Engineer: The surface this binder covers takes in a helix near the target's N-terminus and a neighbouring patch of loops and short helices. The target is a YbaK/aminoacyl-tRNA synthetase-associated domain-containing protein from Candidatus Uhrbacteria.

Its sequence is: MSSAPTCYEILVALLYASGCEYTLEHHEPTLTSADASRVRGVSMRTGAKAIVTKGHKTGTHYLFVMPADLKLDNAKAKAATGEGVGFAPDPFEVTGCVPGSVPPFGSLFNIKTFCDPRLSENERIHFNAGSLTDSVDMKFEDYIAIEKPILMEIGKLPTVQT

The starting design, a 77-residue minibinder, is: SKKDEELLRIFSIEHVKWYLRRARRRLRLALRQPANPNSAAINILIIRALRRLLRRLRRRRRRRRGGGGGADAAADD

Modelled complex:
């Protein structure tokens, strides 16, 4: 029985269909934003971190996208969605992507995408391409044009934990 | 093109058929229950790209088999 196609292949098909300028990079596995920044030789703020969440009241899934040096602000996320949220217990079930590899495209999975507007401070953004060994580099403007996320501040600087 | 050649190395005909079925299912679900208003448009773009890729893969297979035939025109769906 042949292996099922991967989340990487779906993302590559989307980027091909969009016609945008992008770069794919193959690299050693990266699980954390710090590892990804080190491997790619870029600052963490240029990474687009995507977090799959689940609403406590409705069970609705939401994708929050932010600069990788921020973390999700629960109060701001509640203000954005109208309910408290937590990390989705099984993001693979929702997205078909290995944990840590979810790209910032909730439209692929029919879940709403909220994007922290501070990501726009970067001309180009970087993220794992539906796999831990492959990354995409593309213009932020192209990401917005393709995904059309809801722009809303939902991240915060981490406290003392670096 | 360079991007086309990369996709031809990644995808097989069977993989593309599988992705087309999933993308069509995603499109139907997105139209029925639009949790993300951009999902239908995204899946339409993917379906169009995959159909184009499938034609190219079938044409490549036909040439490798020495096929003399008519094109795989008229994709059924």
């Amino acid at each position: 029985m042949s292996s099922a196609p991967t989340c990487y292949e779906i993302l590559v098909a989307l980027l091909y269909a969009s016609g945008c300028e992008y770069t794919l990079e193959h690299h050693e596995p990266t699980l954390t934003s710090a590892d990804a920044s080190r491997v790619r030789g870029v600052s963490m703020r240029t990474g687009a971190k995507a977090i799959v969440t689940k609403g406590h009241k409705t069970g609705t899934h939401y994708l929050f996208v932010m600069p990788a040096d921020l973390k999700l602000d629960n109060a701001k996320a509640k203000a954005a969605t109208g309910e408290g949220v937590g990390f989705a217990p099984d993001p693979f079930e929702v997205t078909g992507c290995v944990p840590g590899s979810v790209p910032p495209f909730g439209s692929l999975f029919n879940i709403k995408t909220f994007c922290d507007p501070r990501l726009s401070e970067n001309e180009r953004i970087h993220f794992n391409a539906g796999s831990l060994t492959d990354s995409v580099d593309m213009k932020f403007e192209d990401y917005i044009a393709i995904e059309k996320p809801i722009l809303m501040e939902i991240g915060k600087l981490p406290t003392v934990q670096t | 093109s360079k991007k086309d050649e990369e996709l031809l190395r990644i995808f097989s005909i069977e993989h593309v058929k599988w992705y087309l079925r999933r993308a069509r299912r995603r499109l139907r679900l997105a139209l029925r229950q639009p949790a993300n208003p951009n999902s239908a448009a995204i899946n339409i773009l993917i379906i169009r790209a995959l159909r184009r890729l499938l034609r190219r893969l079938r044409r490549r297979r036909r040439r490798r088999r020495g096929g003399g035939g008519g094109a795989d025109a008229a994709a059924d769906d």

Analyst: Every structure and outcome we discuss is computed, so each is a plausible prediction that no measurement has verified.

Engineer: The first step mutates the binder's third helix with I46L and R61A. Is this variant preferred over the start?

Analyst: Yes, it is predicted to bind better, and both mutations carry forward. I46 rests against target L14, whereas L46 reaches target I10, A13 and L14, although binder D4 loses its hydrogen bond to target Y16. Position 61 makes no lasting contact, so leucine's fit to this hydrophobic patch is the likelier cause, though it is not isolated.

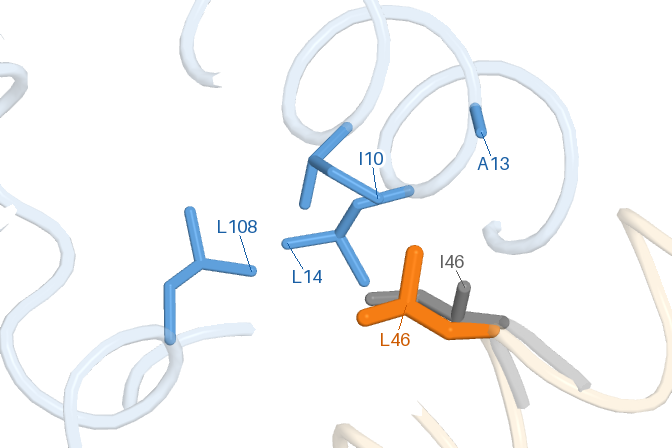
I46L beside target I10, A13 and L14, with the old side chain gray, the new one orange and target residues blue. Only one of the repeated predictions is pictured each time, with dashes for its possible hydrogen bonds; the description keeps to bonds found in a majority of the models.

Engineer: Would you keep or drop I42R, in the same helix?

Analyst: Drop it; predicted binding suffers badly. I42 nestles against target L14, S107 and I146, and with arginine the binder cannot be placed reliably. A long, charged side chain probably suits this largely nonpolar spot poorly.

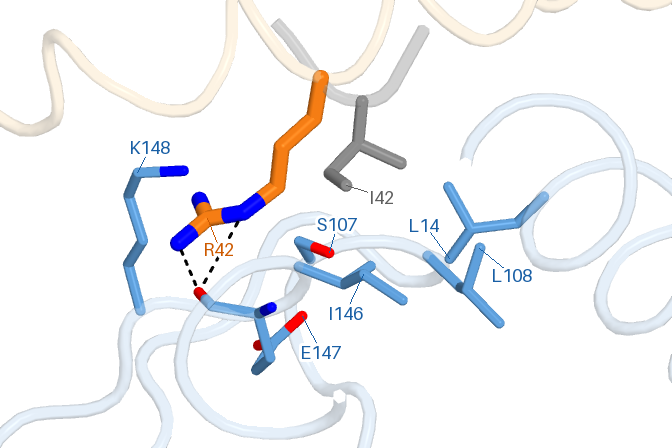
I42R with target L14, S107 and I146.

Engineer: Is binding lower or higher after L45M and A49V, also in the third helix?

Analyst: Neither; it is predicted to be essentially the same, so the pair is left behind. L45 grazes target L14 and A17, while M45 lies against target A17 and S18. V49 keeps alanine's partners, target Y16 and A17. Elsewhere, binder D4 regains its hydrogen bond and binder S39 loses its bond to target N110.

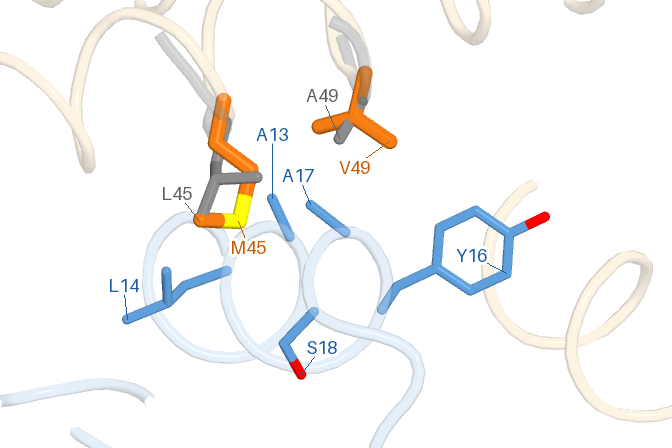
L45M and A49V with target Y16, A17 and S18.

Engineer: Does Y19I in the second helix, together with I42A, make the binder stickier?

Analyst: No, it is modelled as less sticky. I19 touches target P5, E9 and I10 but cannot make tyrosine's hydrogen bond to E9. A42 only brushes target L14 and S107, where isoleucine sits snugly. Either loss could be responsible.

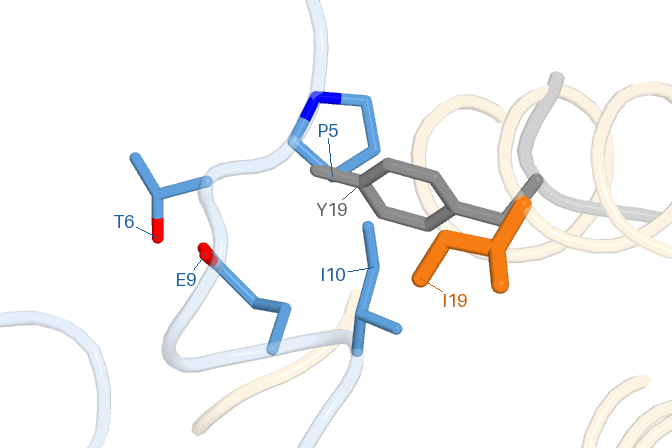
Y19I with target P5, E9 and I10.

Engineer: In what direction, if any, do R26Y in the second helix and N38K in the third move binding?

Analyst: Downward, in the prediction. Y26 lies against target L108, F109 and N110, where arginine makes little contact. K38 trades asparagine's hydrogen bonds to the target backbone at I146 and E147 for bonding at K148. Binder Q33 and A35 also lose their backbone bonds to target N110, so lost polar contacts may outweigh the added packing.

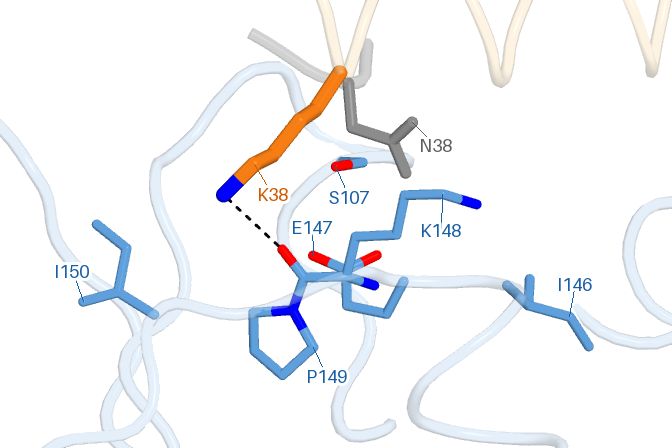
N38K with target I146, E147 and K148.

Engineer: Is a variant with L46I and L50F, both in the third helix, preferred over the best design so far?

Analyst: No, the best design so far is expected to bind better. F50 makes fuller contact with target A13 than leucine does, but I46 gives up target I10 and A13, keeping only L14. That fits a preference for leucine's shape at 46, though F50 may share the blame.

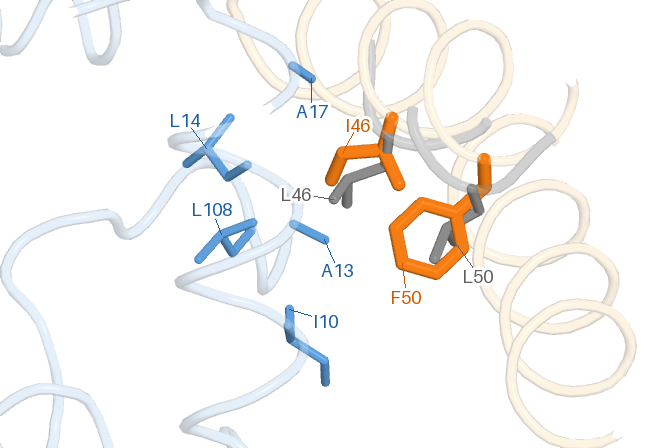
L46I and L50F with target I10, A13 and L14.

Engineer: Would you keep D4S in the first helix with S39R in the third?

Analyst: Drop them; computed binding falls sharply. Beforehand, D4 only skims target Y16, while S39 hydrogen-bonds to target N110 and the backbone of target S107. The variant has no dependable bound structure. Arginine may be too large for serine's place, but the two mutations cannot be separated.

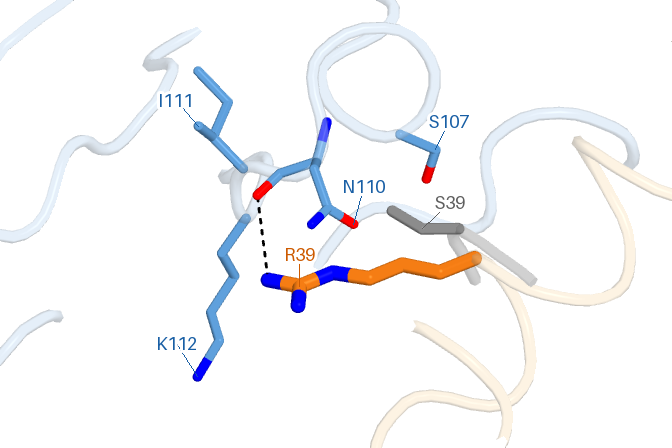
S39R with target S107 and N110.

Engineer: Is binding lower or higher after I10T, in the binder's first helix, plus S39I?

Analyst: It is predicted to be lower. Binder position 10 touches the target only lightly either way. I39 still meets target N110 but lacks the hydroxyl for serine's hydrogen bonds, and binder Q33 and A35 let go of N110 too. Disrupting this polar network is the likely cost.

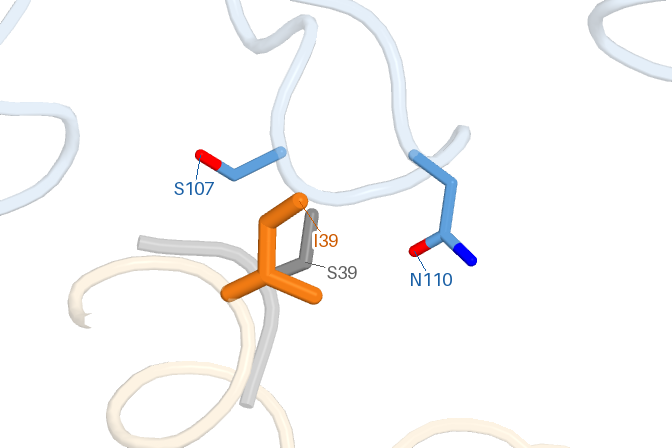
S39I with target S107 and N110.

Engineer: Does Y19H alone make the binder stickier?

Analyst: Yes, far stickier in the prediction, and it carries forward. H19 keeps tyrosine's hydrogen bond to target E9 and its packing against E9 and I10, and adds target P5. Nearby, binder H15 gains contact with target A4 and a bond to the backbone of target S3, while binder S39 loses its bond to target N110. The smaller polar ring may let the second helix settle better against the target's N-terminal loop.

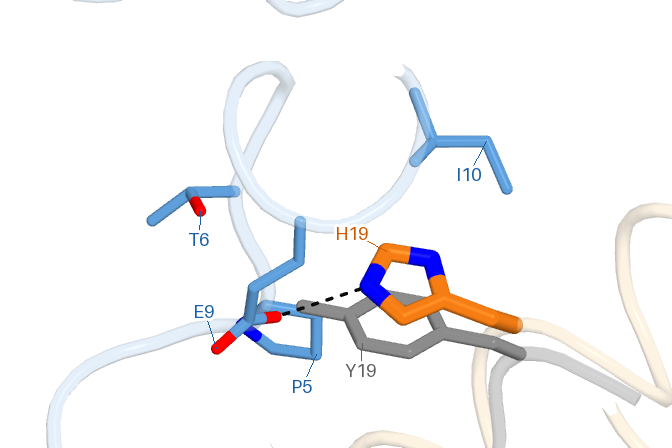
Y19H with target P5, T6, E9 and I10.

Engineer: Which way, if any, does binding move with N38S and, in the loop just before it, N36Q?

Analyst: Predicted binding moves downward. Q36 gains hydrogen bonds to target T113, E147 and K148, but loses asparagine's bond to the backbone of target I111 and its packing against N110 and I111. S38 keeps the bond to the target backbone at E147 but loses that at I146. New hydrogen bonds apparently need not repay the ones they replace.

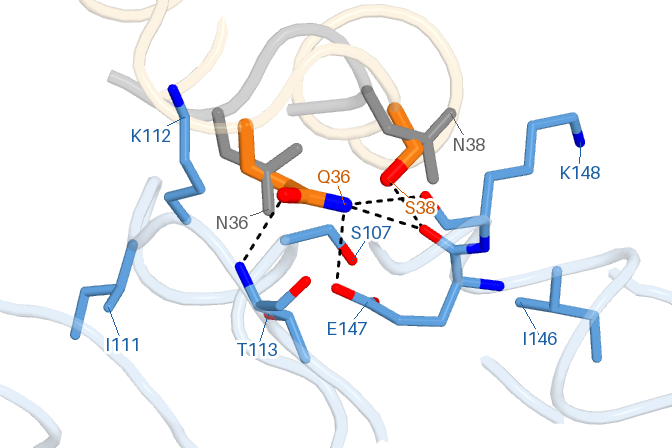
N36Q and N38S with target I111, T113, I146, E147 and K148.

Engineer: Is R32A, in the second helix, preferred over the best design so far?

Analyst: No; neither is predicted to bind better, so R32 stays. Neither side chain holds a contact with the target, and losing the bond from binder K3 to the backbone of target Y22 carries no evident cost.

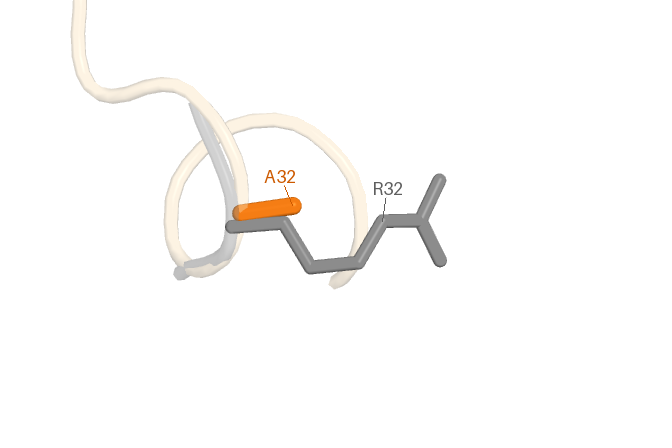
R32A, with no target residue near enough to draw.

Engineer: Would you keep K3R in the first helix with A30Q in the second?

Analyst: Drop them; modelled binding suffers. R3 retains lysine's bond to target Y22 and adds packing there, and Q30 leans on target N110, which alanine hardly reaches. However, binder H15 loses target A4, and binder R26 and I42 lose contacts with target L108. These indirect losses may explain the decline.

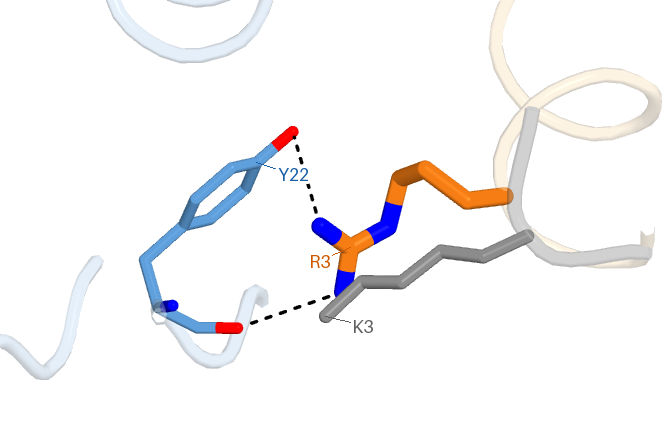
K3R with target Y22.

Engineer: Is binding lower or higher after V16A, in the binder's second helix, with A49V?

Analyst: Higher, by prediction, and both carry forward. Binder position 16 has no stable contact before or after, and position 49 still meets target Y16 and A17. Binder K3 and D4 gain contacts with target Y16, while binder L53 loses it and binder I42 loses target I146. Since A49V brings no gain alongside L45M, the contacts leave the cause unsettled.

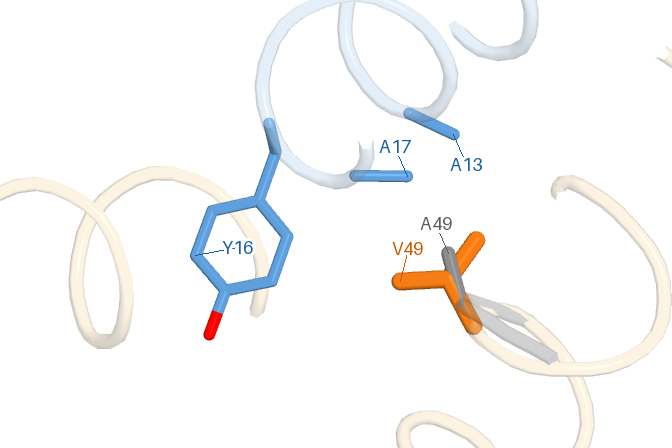
A49V with target A13, Y16 and A17.

Engineer: Do A30N and L45I make the binder stickier?

Analyst: No, it is computed to be about equally sticky, and neither is retained. N30 adds a hydrogen bond to target N110, while I45 loosens leucine's contact with target A17. Binder R26 and N38 also shed some packing, so gains and losses may cancel.

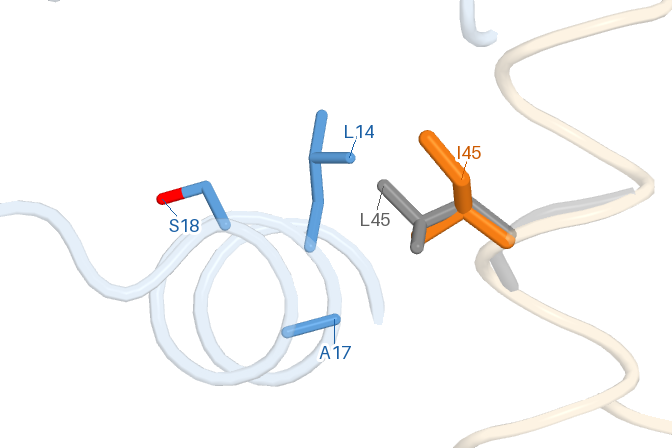
L45I with target L14, A17 and S18.

Engineer: In what direction, if any, do N36H and L46F move binding?

Analyst: Steeply downward, in the prediction. H36 spreads onto target G106 but loses asparagine's bond to the backbone of target I111. F46 keeps target I10 and A13 but loses L14. Either ring may be too bulky for its site.

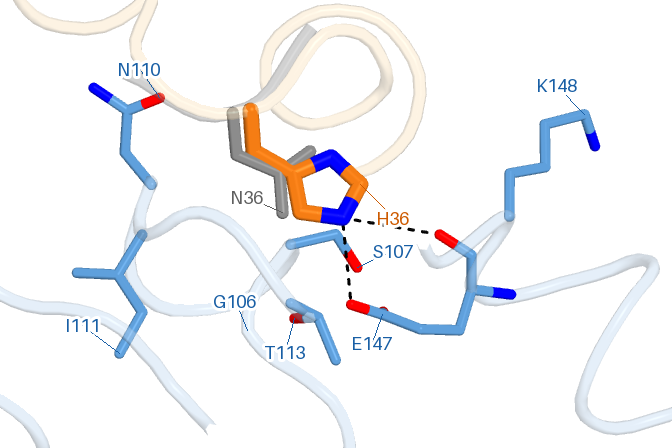
N36H with target G106, S107, N110, I111 and E147.

Engineer: Is H19N with L45Y preferred over the best design so far?

Analyst: No, it is expected to bind less well. N19 still bonds to target E9 and touches I10, but loses histidine's packing against target P5 and E9 and its bond to the backbone of target T6. Y45 has less contact with target A17 than leucine, and binder H15 releases target S3 and A4. Bonding to E9 may not suffice, though Y45 could also contribute.

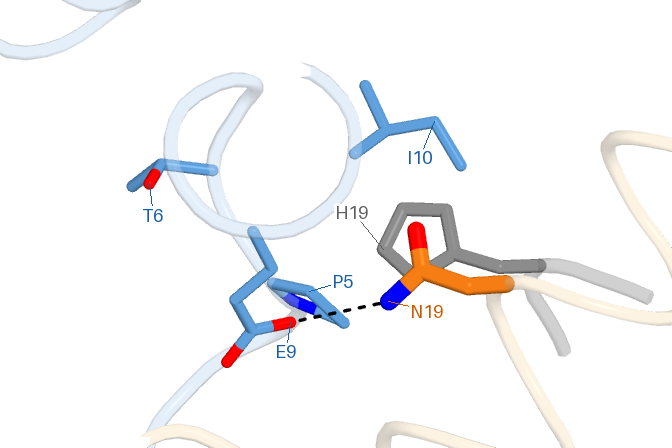
H19N with target P5, T6, E9 and I10.

Engineer: Which design is best overall?

Analyst: The one carrying V16A, Y19H, I46L, A49V and R61A. It is predicted to bind far better than the start, with a confidently modelled interface.

Its sequence is: SKKDEELLRIFSIEHAKWHLRRARRRLRLALRQPANPNSAAINILLIRVLRRLLRRLRRRARRRRGGGGGADAAADD

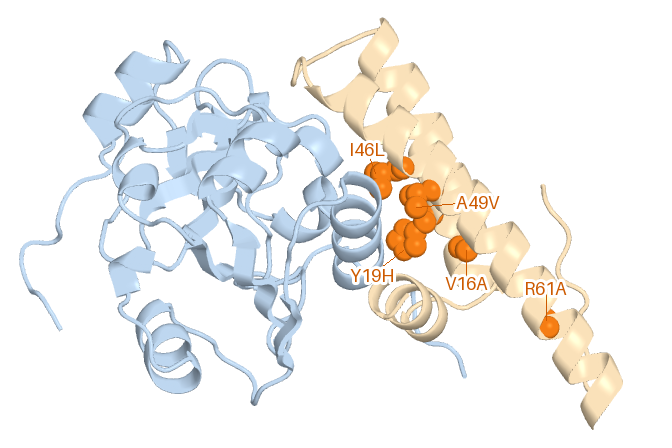
The final complex, with the target pale blue, the binder pale orange and the mutated side chains as orange spheres.

Engineer: What does this target want from a binder?

Analyst: The predictions favor histidine at binder position 19, a compact ring that both packs and hydrogen-bonds around target P5 and E9. They favor medium-sized aliphatic side chains near target L14, namely isoleucine at binder 42 and leucine at 46. Against the target's exposed backbone at S107, I111, I146 and E147, they favor the short polar side chains of binder N36, N38 and S39.

They argue against arginine at binder 42. Less certainly, because the mutations come in pairs, they also disfavor alanine at 42, phenylalanine at 46, bulk at 39, isoleucine or asparagine at 19, and replacing the asparagines at 36 and 38.